Q: An arginine sits in a loop of the target, a STAS/SEC14 domain-containing protein from Maricaulis. How does the starting nanobody meet it?

Target: MTASYSMEGFSLTLNDGVIELYTDGDLGQGSEQAHARAFATLASRLDSRLILNDVRSAVFSLSPFEWEERMRFIARELKSYQTAYVVRPDQVKGVEKFVEAHERLGDTAAWFTSKAAARAWLKG

Starting nanobody: EVQLVESGGGLVQAGGSLRLSCVASGIISVDSWLAWYRQPPGNERDWVATIQDGKTTYADSVKGRFTVSRDNAKNTLYLQMNSLEPEDTATYYCWDSEGDIWGQGTLVTVSS

Modelled complex:
């Protein structure tokens, strides 16, 4: 079954047992709450604990304080999921902090530059 | 095995334009995101622009001045650079996401 939802800068698609999240544009203040509400509503109906979070089109322009808050917020919203981030090479250092935030909550997370590699890791 | 080769770099005066090409030798995955990066002298490699399935995304520093495009028939990625500034001086690289493959780069020098 294919399910999908989209709004400006965010989409969610269930694809072969993996919840694929796509984020586009500037991930500035406030956007994460709208995206989290959509995720919570739609994910509750899905029989999957596997997330592929594709941020390759995202622009991270946050202060250090905003970055820390965003990391904590996202890690809480994705609690109890296995999350693979798909990233550009320039995003690796920032995303490593997100992976660490997931791990502090006891969740498994990793990052990849290849979407195919990320899916293989999730289905593994 | 895919190889990427950039070309079109050179010396140009501020305010000028240049068009870079990145030719792929081999099959690029349909899922691939293609991107341009640049490395200013003595600095780290910075993201410039990405294209995937017709959708384009740009770094703030180049929005409105640079345009990325792709010609699938020629297996080529382009970067049209307008209104060039001295801070655009860098070696420009193309990148294929699924293969995690880089070209060797082409030097762009913008003189004041």
């Amino acid at each position: 079954m294919t399910a999908s939802y989209s709004m400006e800068g965010f989409s969610l698609t269930l694809n072969d047992g993996v919840i694929e999240l796509y984020t586009d544009g500037d991930l500035g203040q406030g956007s994460e709450q709208a995206h989290a509400r959509a995720f919570a509503t739609l994910a509750s109906r899905l029989d999957s604990r596997l997330i592929l979070n594709d941020v390759r089109s995202a622009v991270f322009s946050l202060s250090p304080f905003e970055w820390e808050e965003r990391m904590r917020f996202i890690a809480r919203e994705l609690k109890s999921y296995q999350t693979a981030y798909v990233v550009r090479p320039d995003q690796v250092k920032g995303v490593e902090k997100f992976v660490e935030a997931h791990e502090r909550l006891g969740d498994t997370a990793a990052w990849f530059t290849s979407k195919a590699a990320a899916r293989a890791w999730l289905k593994g | 095995e895919v190889q990427l080769v950039e070309s079109g770099g050179g010396l140009v005066q501020a305010g000028g334009s240049l068009r870079l090409s990145c030719v792929a030798s081999g099959i690029i995955s349909v899922d691939s995101w293609l991107a341009w990066y640049r490395q200013p002298p003595g600095n780290e490699r910075d993201w410039v622009a990405t294209i995937q399935d017709g959708k384009t995304t740009y770094a703030d520093s180049v929005k409105g001045r640079f345009t990325v495009s792709r010609d699938n028939a020629k297996n080529t990625l382009y970067l049209q650079m307008n209104s060039l500034e001295p801070e655009d001086t860098a070696t420009y690289y193309c990148w294929d996401s699924e293969g995690d493959i880089w070209g060797q780069g082409t030097l762009v020098t913008v003189s004041s």

A: That is Arg56, met by the binder's Trp33, Ser97 and Glu98. Nearby, the binder's Tyr37, Trp47, Trp95 and Trp102 cover the target's Pro89 and Asp90 region. Numbering is sequential along each chain. All structures and changes in binding here are predictions, not measurements.

Q: What do D31N and Q52E do in the first round?

A: They give a better predicted binder and become the parent sequence. Neither old side chain holds a steady contact. Now Glu52 in CDR2 forms a salt bridge with the target's Arg56, while Asn31 in CDR1 grazes its Ala116. The pose shifts, turning the binder's Trp33 toward target Val87, Arg88 and Thr113.

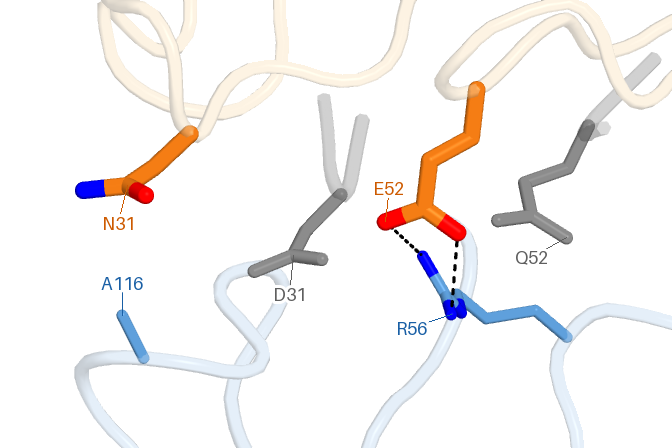
Q52E and D31N near target Arg56 and Ala116, with old side chains gray, new ones orange and target residues blue. Only one of the repeated predictions is pictured each time, with dashes for its possible hydrogen bonds; only those that persist from model to model count as bonds in the text.

Q: And E52A?

A: It scores below the parent sequence. Alanine cannot keep the salt bridge to target Arg56, and the pose shifts, costing Trp33 its new contacts. This suggests the acid matters.

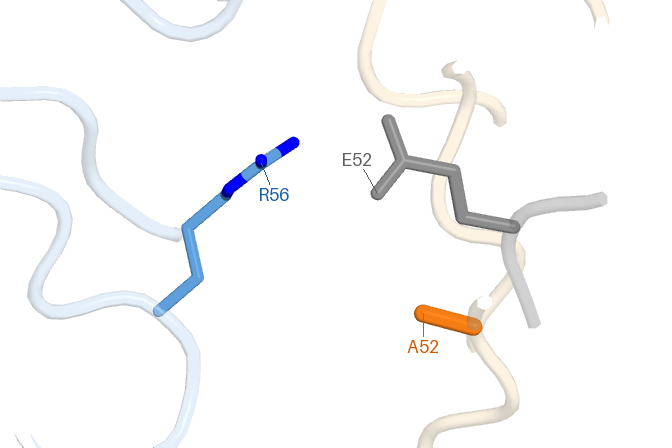
E52A beside target Arg56.

Q: What about E52D?

A: This replacement is predicted to be beneficial and is kept. The shorter acid pairs with the target's Lys115 as well as Arg56, probably fitting better between these positive charges.

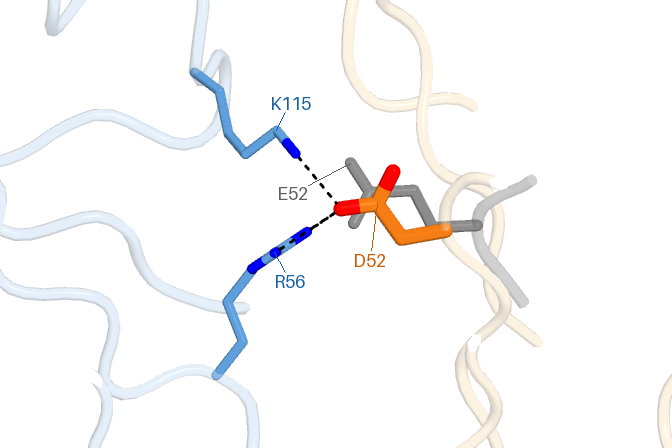
E52D with target Arg56 and Lys115.

Q: How do T57G and S97Y fare?

A: They score far below the parent sequence. The binder's Thr57 in CDR2 had brushed target Tyr22 and Ser57, and its Ser97 in CDR3 had brushed Thr113. The variant has no reliable pose, so crowding by tyrosine or loosening by glycine remains conjecture.

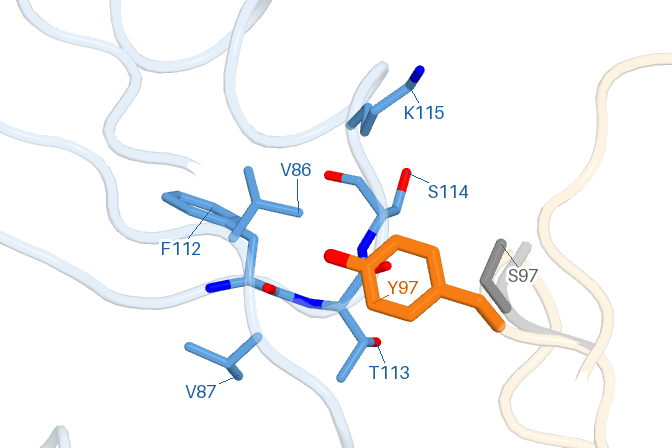
S97Y laid onto the earlier pose, near target Val87, Thr113 and Lys115.

Q: What happens with W33S and D53E?

A: The result is a better predicted binder, and both carry forward. In CDR1, Trp33 lay against target Arg56, Val87, Arg88, Thr113 and Lys115; serine keeps only Arg56. Binder position 53 has no steady contact either way. The pose shifts: Asp52 loses its salt bridges, but Asn31 reaches target Arg56 and Lys115, and Trp47 regains Val59. Removing bulk may allow a better seating, though neither replacement is isolated.

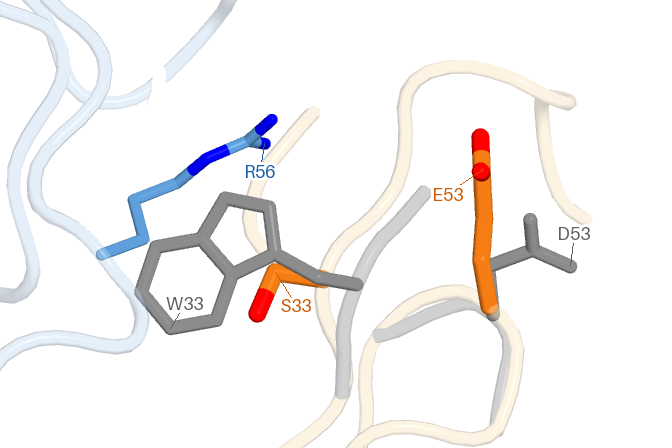
W33S and D53E with target Arg56, the old binder laid onto the new pose.

Q: And S97N with D100N?

A: Together they are predicted to be strongly deleterious. In CDR3, Ser97 hydrogen-bonds to target Arg56 and, through its backbone, to Thr113, which Asp100 skims. No trustworthy pose emerges to show which replacement is responsible.

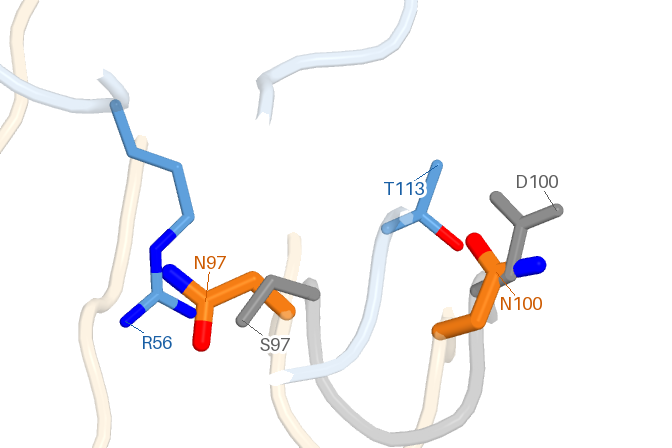
S97N and D100N near target Arg56 and Thr113.

Q: What does D52S do?

A: It makes a much poorer predicted binder. Asp52 now sits near the target's like-charged Asp54, and serine removes that apparent repulsion while just touching target Ser57. The contacts do not explain the loss, though longer-range attraction to Arg56 and Lys115 might.

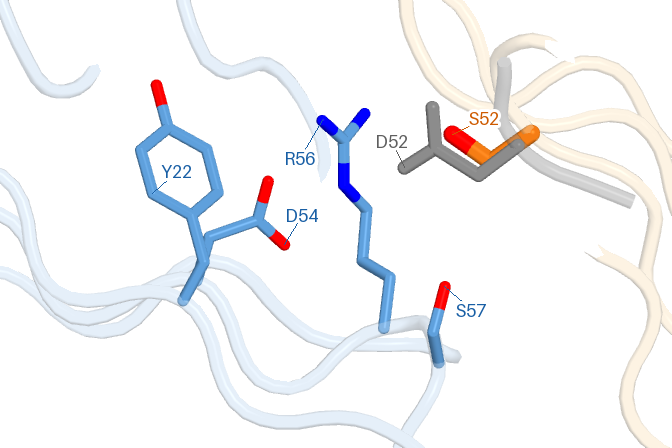
D52S among target Tyr22, Asp54, Arg56 and Ser57.

Q: What about T50Y and D52Y?

A: This CDR2 pair scores far below the parent sequence. Where Thr50 made only glancing contact, tyrosine presses against target Arg56, Ser57 and Arg88 and hydrogen-bonds to Arg56. But Tyr52 touches little, and Asn31 loses its hold. The added contacts may not make up for losing the acid.

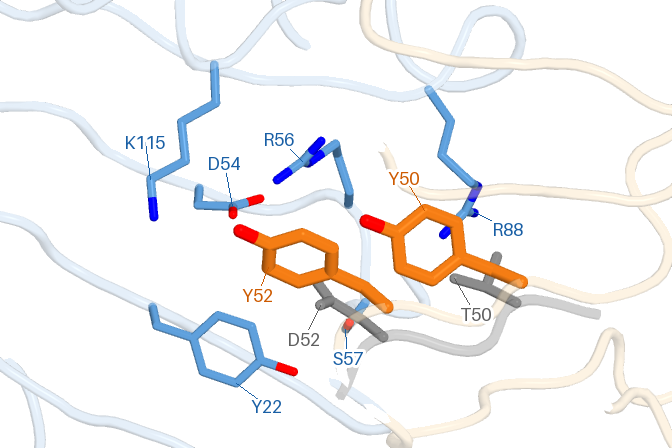
T50Y and D52Y near target Arg56, Ser57, Arg88 and Lys115.

Q: How do Y58F and E98D compare?

A: They give a poorer predicted binder. Either ring at binder position 58 just grazes target Val59. In CDR3, Asp98 keeps hydrogen bonds to target Ser114 and the backbone of Lys115 and Ala116, but loses glutamate's Arg56 salt bridge and packing against Lys115. Shorter reach is the likely cause.

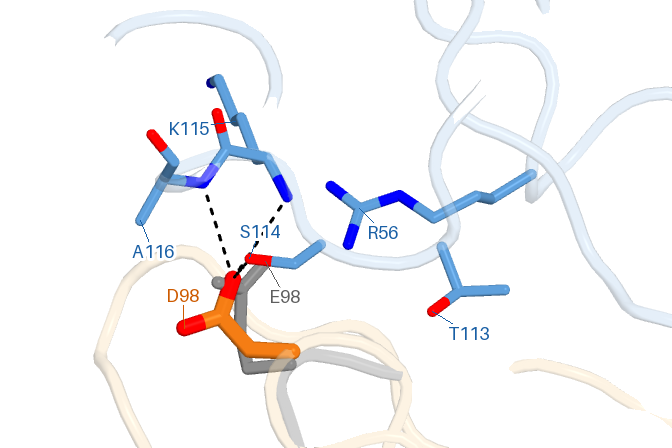
E98D with target Arg56, Ser114, Lys115 and Ala116.

Q: And K55L with D100H?

A: The prediction is strongly deleterious. Lys55 in CDR2 forms a salt bridge with target Asp24, whereas leucine only skims Tyr22 and Asp54. His100 loses aspartate's faint touch on target Thr113. The pose also shifts, pulling Asn31 off Arg56 and Lys115, so the lost charge pair is only one possible cause.

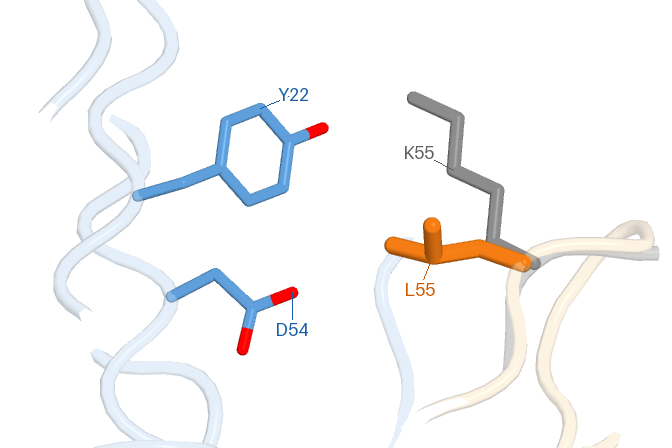
K55L near target Tyr22 and Asp54, the old binder laid onto the new pose.

Q: What comes of N31T and D52S?

A: A far poorer predicted binder. Thr31 preserves asparagine's contacts with target Arg56 and Lys115, while Ser52 makes only light ones. The binder's Glu53 gains a salt bridge to Lys115, but Glu98 loses its bridge to Arg56. Since D52S alone is heavily penalized, it could account for this result.

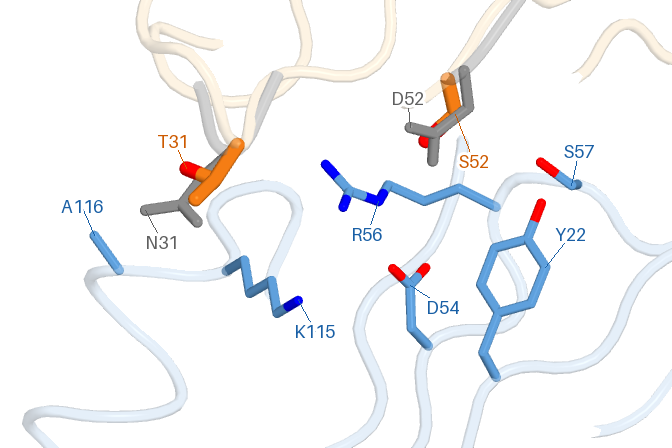
N31T and D52S near target Asp54, Arg56 and Lys115.

Q: What about S33E?

A: It scores well below the parent sequence, by a large margin. Serine simply rests against target Arg56; glutamate adds a salt bridge there and a hydrogen bond to target Ser57. However, it also approaches the target's Asp54, and the binder's Ser97 loses its bond to Thr113. Repulsion and disturbed neighbors plausibly outweigh the gains.

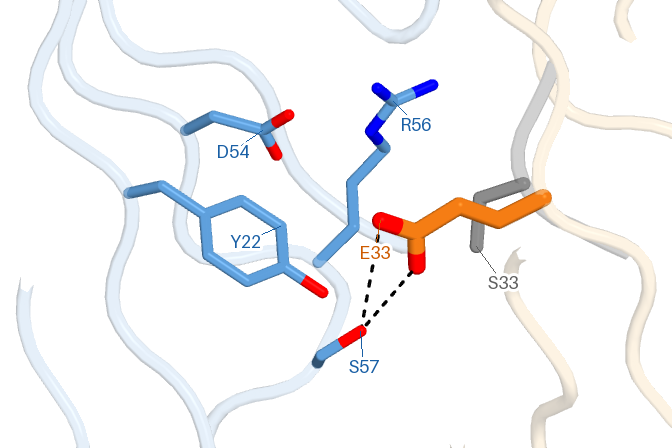
S33E among target Tyr22, Asp54, Arg56 and Ser57.

Q: And T57Q?

A: It is predicted to be about neutral, and the parent sequence stays. The binder's Thr57 hydrogen-bonds to the backbone of target Ser57. Glutamine bonds to target Asp24 instead and lies against Gly25 and Ser57, while the binder's Lys55 loses its bridge to Asp24. The exchanges appear to cancel.

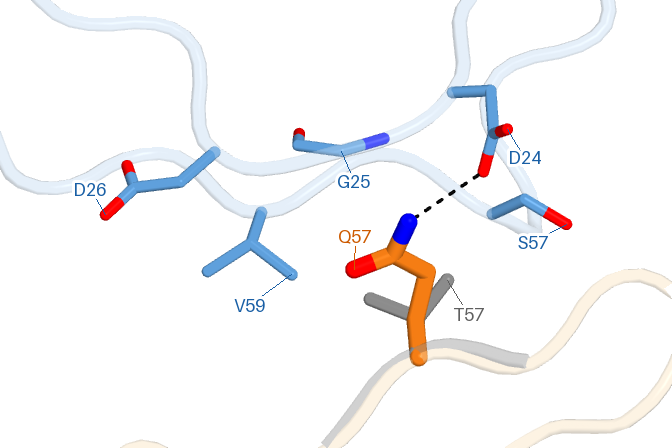
T57Q with target Asp24, Gly25 and Ser57.

Q: How do N31L and E98S fare?

A: They are predicted to be highly deleterious. Leu31 loses asparagine's contacts with target Arg56 and Lys115. Ser98 merely brushes Ser114, giving up glutamate's salt bridge and hydrogen bonds. That fits a need for a long acid, though both replacements may contribute.

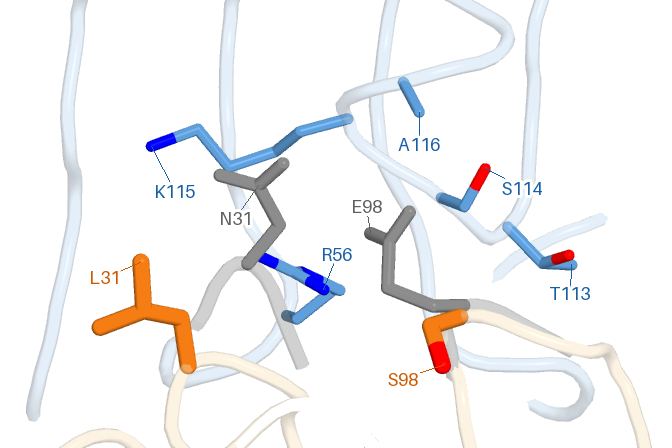
E98S and N31L near target Arg56, Ser114, Lys115 and Ala116.

Q: What do T57D and D100E do?

A: The variant falls far below the parent sequence in predicted binding. Asp57 trades threonine's bond to the target backbone for bonds to Tyr22 and Ser57, and Glu100 no longer touches target Thr113. The binder's Asn31 loses its contacts, and Trp95 leaves Arg88. An acid near target Asp24 may be unwelcome, but the pair prevents a firm attribution.

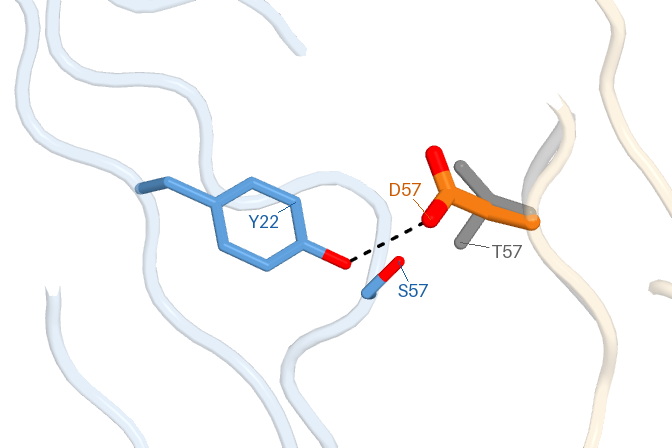
T57D with target Tyr22 and Ser57, the old binder laid onto the new pose.

Q: And S97I with D100E?

A: These make a much poorer predicted binder, with no dependable pose. Isoleucine lacks the hydroxyl that Ser97 offers target Arg56, and glutamate lengthens a side chain that had skimmed Thr113. Every larger residue tried at binder position 97 leaves the pose uncertain, hinting at tight space, though each comes with another replacement.

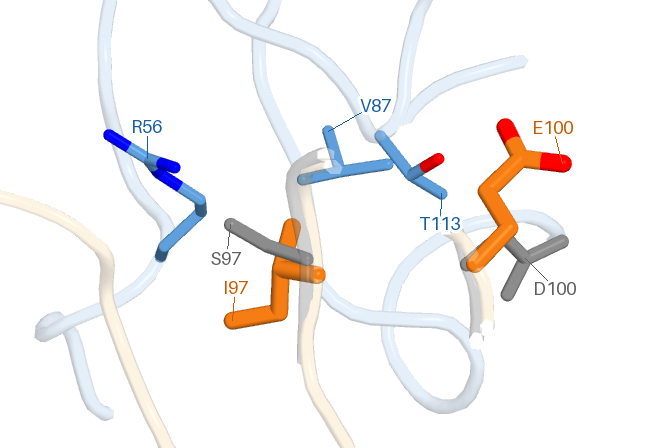
S97I and D100E laid onto the earlier pose, near target Arg56, Val87 and Thr113.

Q: Which design is best overall?

A: The round five design, carrying D31N, W33S, Q52D and D53E. It is a far better predicted binder than the start, with a confidently modelled interface.

Its sequence: EVQLVESGGGLVQAGGSLRLSCVASGIISVNSSLAWYRQPPGNERDWVATIDEGKTTYADSVKGRFTVSRDNAKNTLYLQMNSLEPEDTATYYCWDSEGDIWGQGTLVTVSS

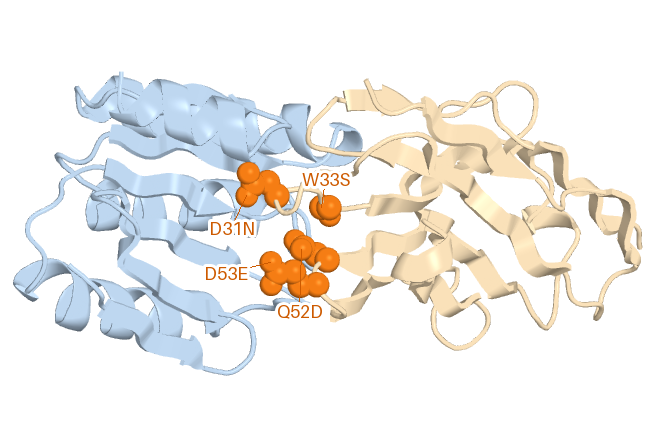
The final complex, target pale blue and binder pale orange, with side chains that differ from the start as orange spheres.

Q: What does this target want from a binder?

A: The predictions favor polar partners around its Arg56 and its Ser114 to Ala116 stretch: a long acid at binder position 98, small serines at 33 and 97, and a backbone hydrogen bond from 31. They favor aspartate at 52, even without a direct salt bridge in the final pose. Binder Lys55 pairs with target Asp24, and position 57 accepts neutral, polar threonine or glutamine. The binder's aromatic Tyr37, Trp47, Trp95 and Trp102 cover target Arg88 to Asp90, though no round tests them.

The predictions disfavor removing the acid at 52 or placing one at 33, beside the target's Asp54. On the weaker evidence of paired replacements, they also argue against enlarging 97, shortening 98, or changing Lys55 or Asp100.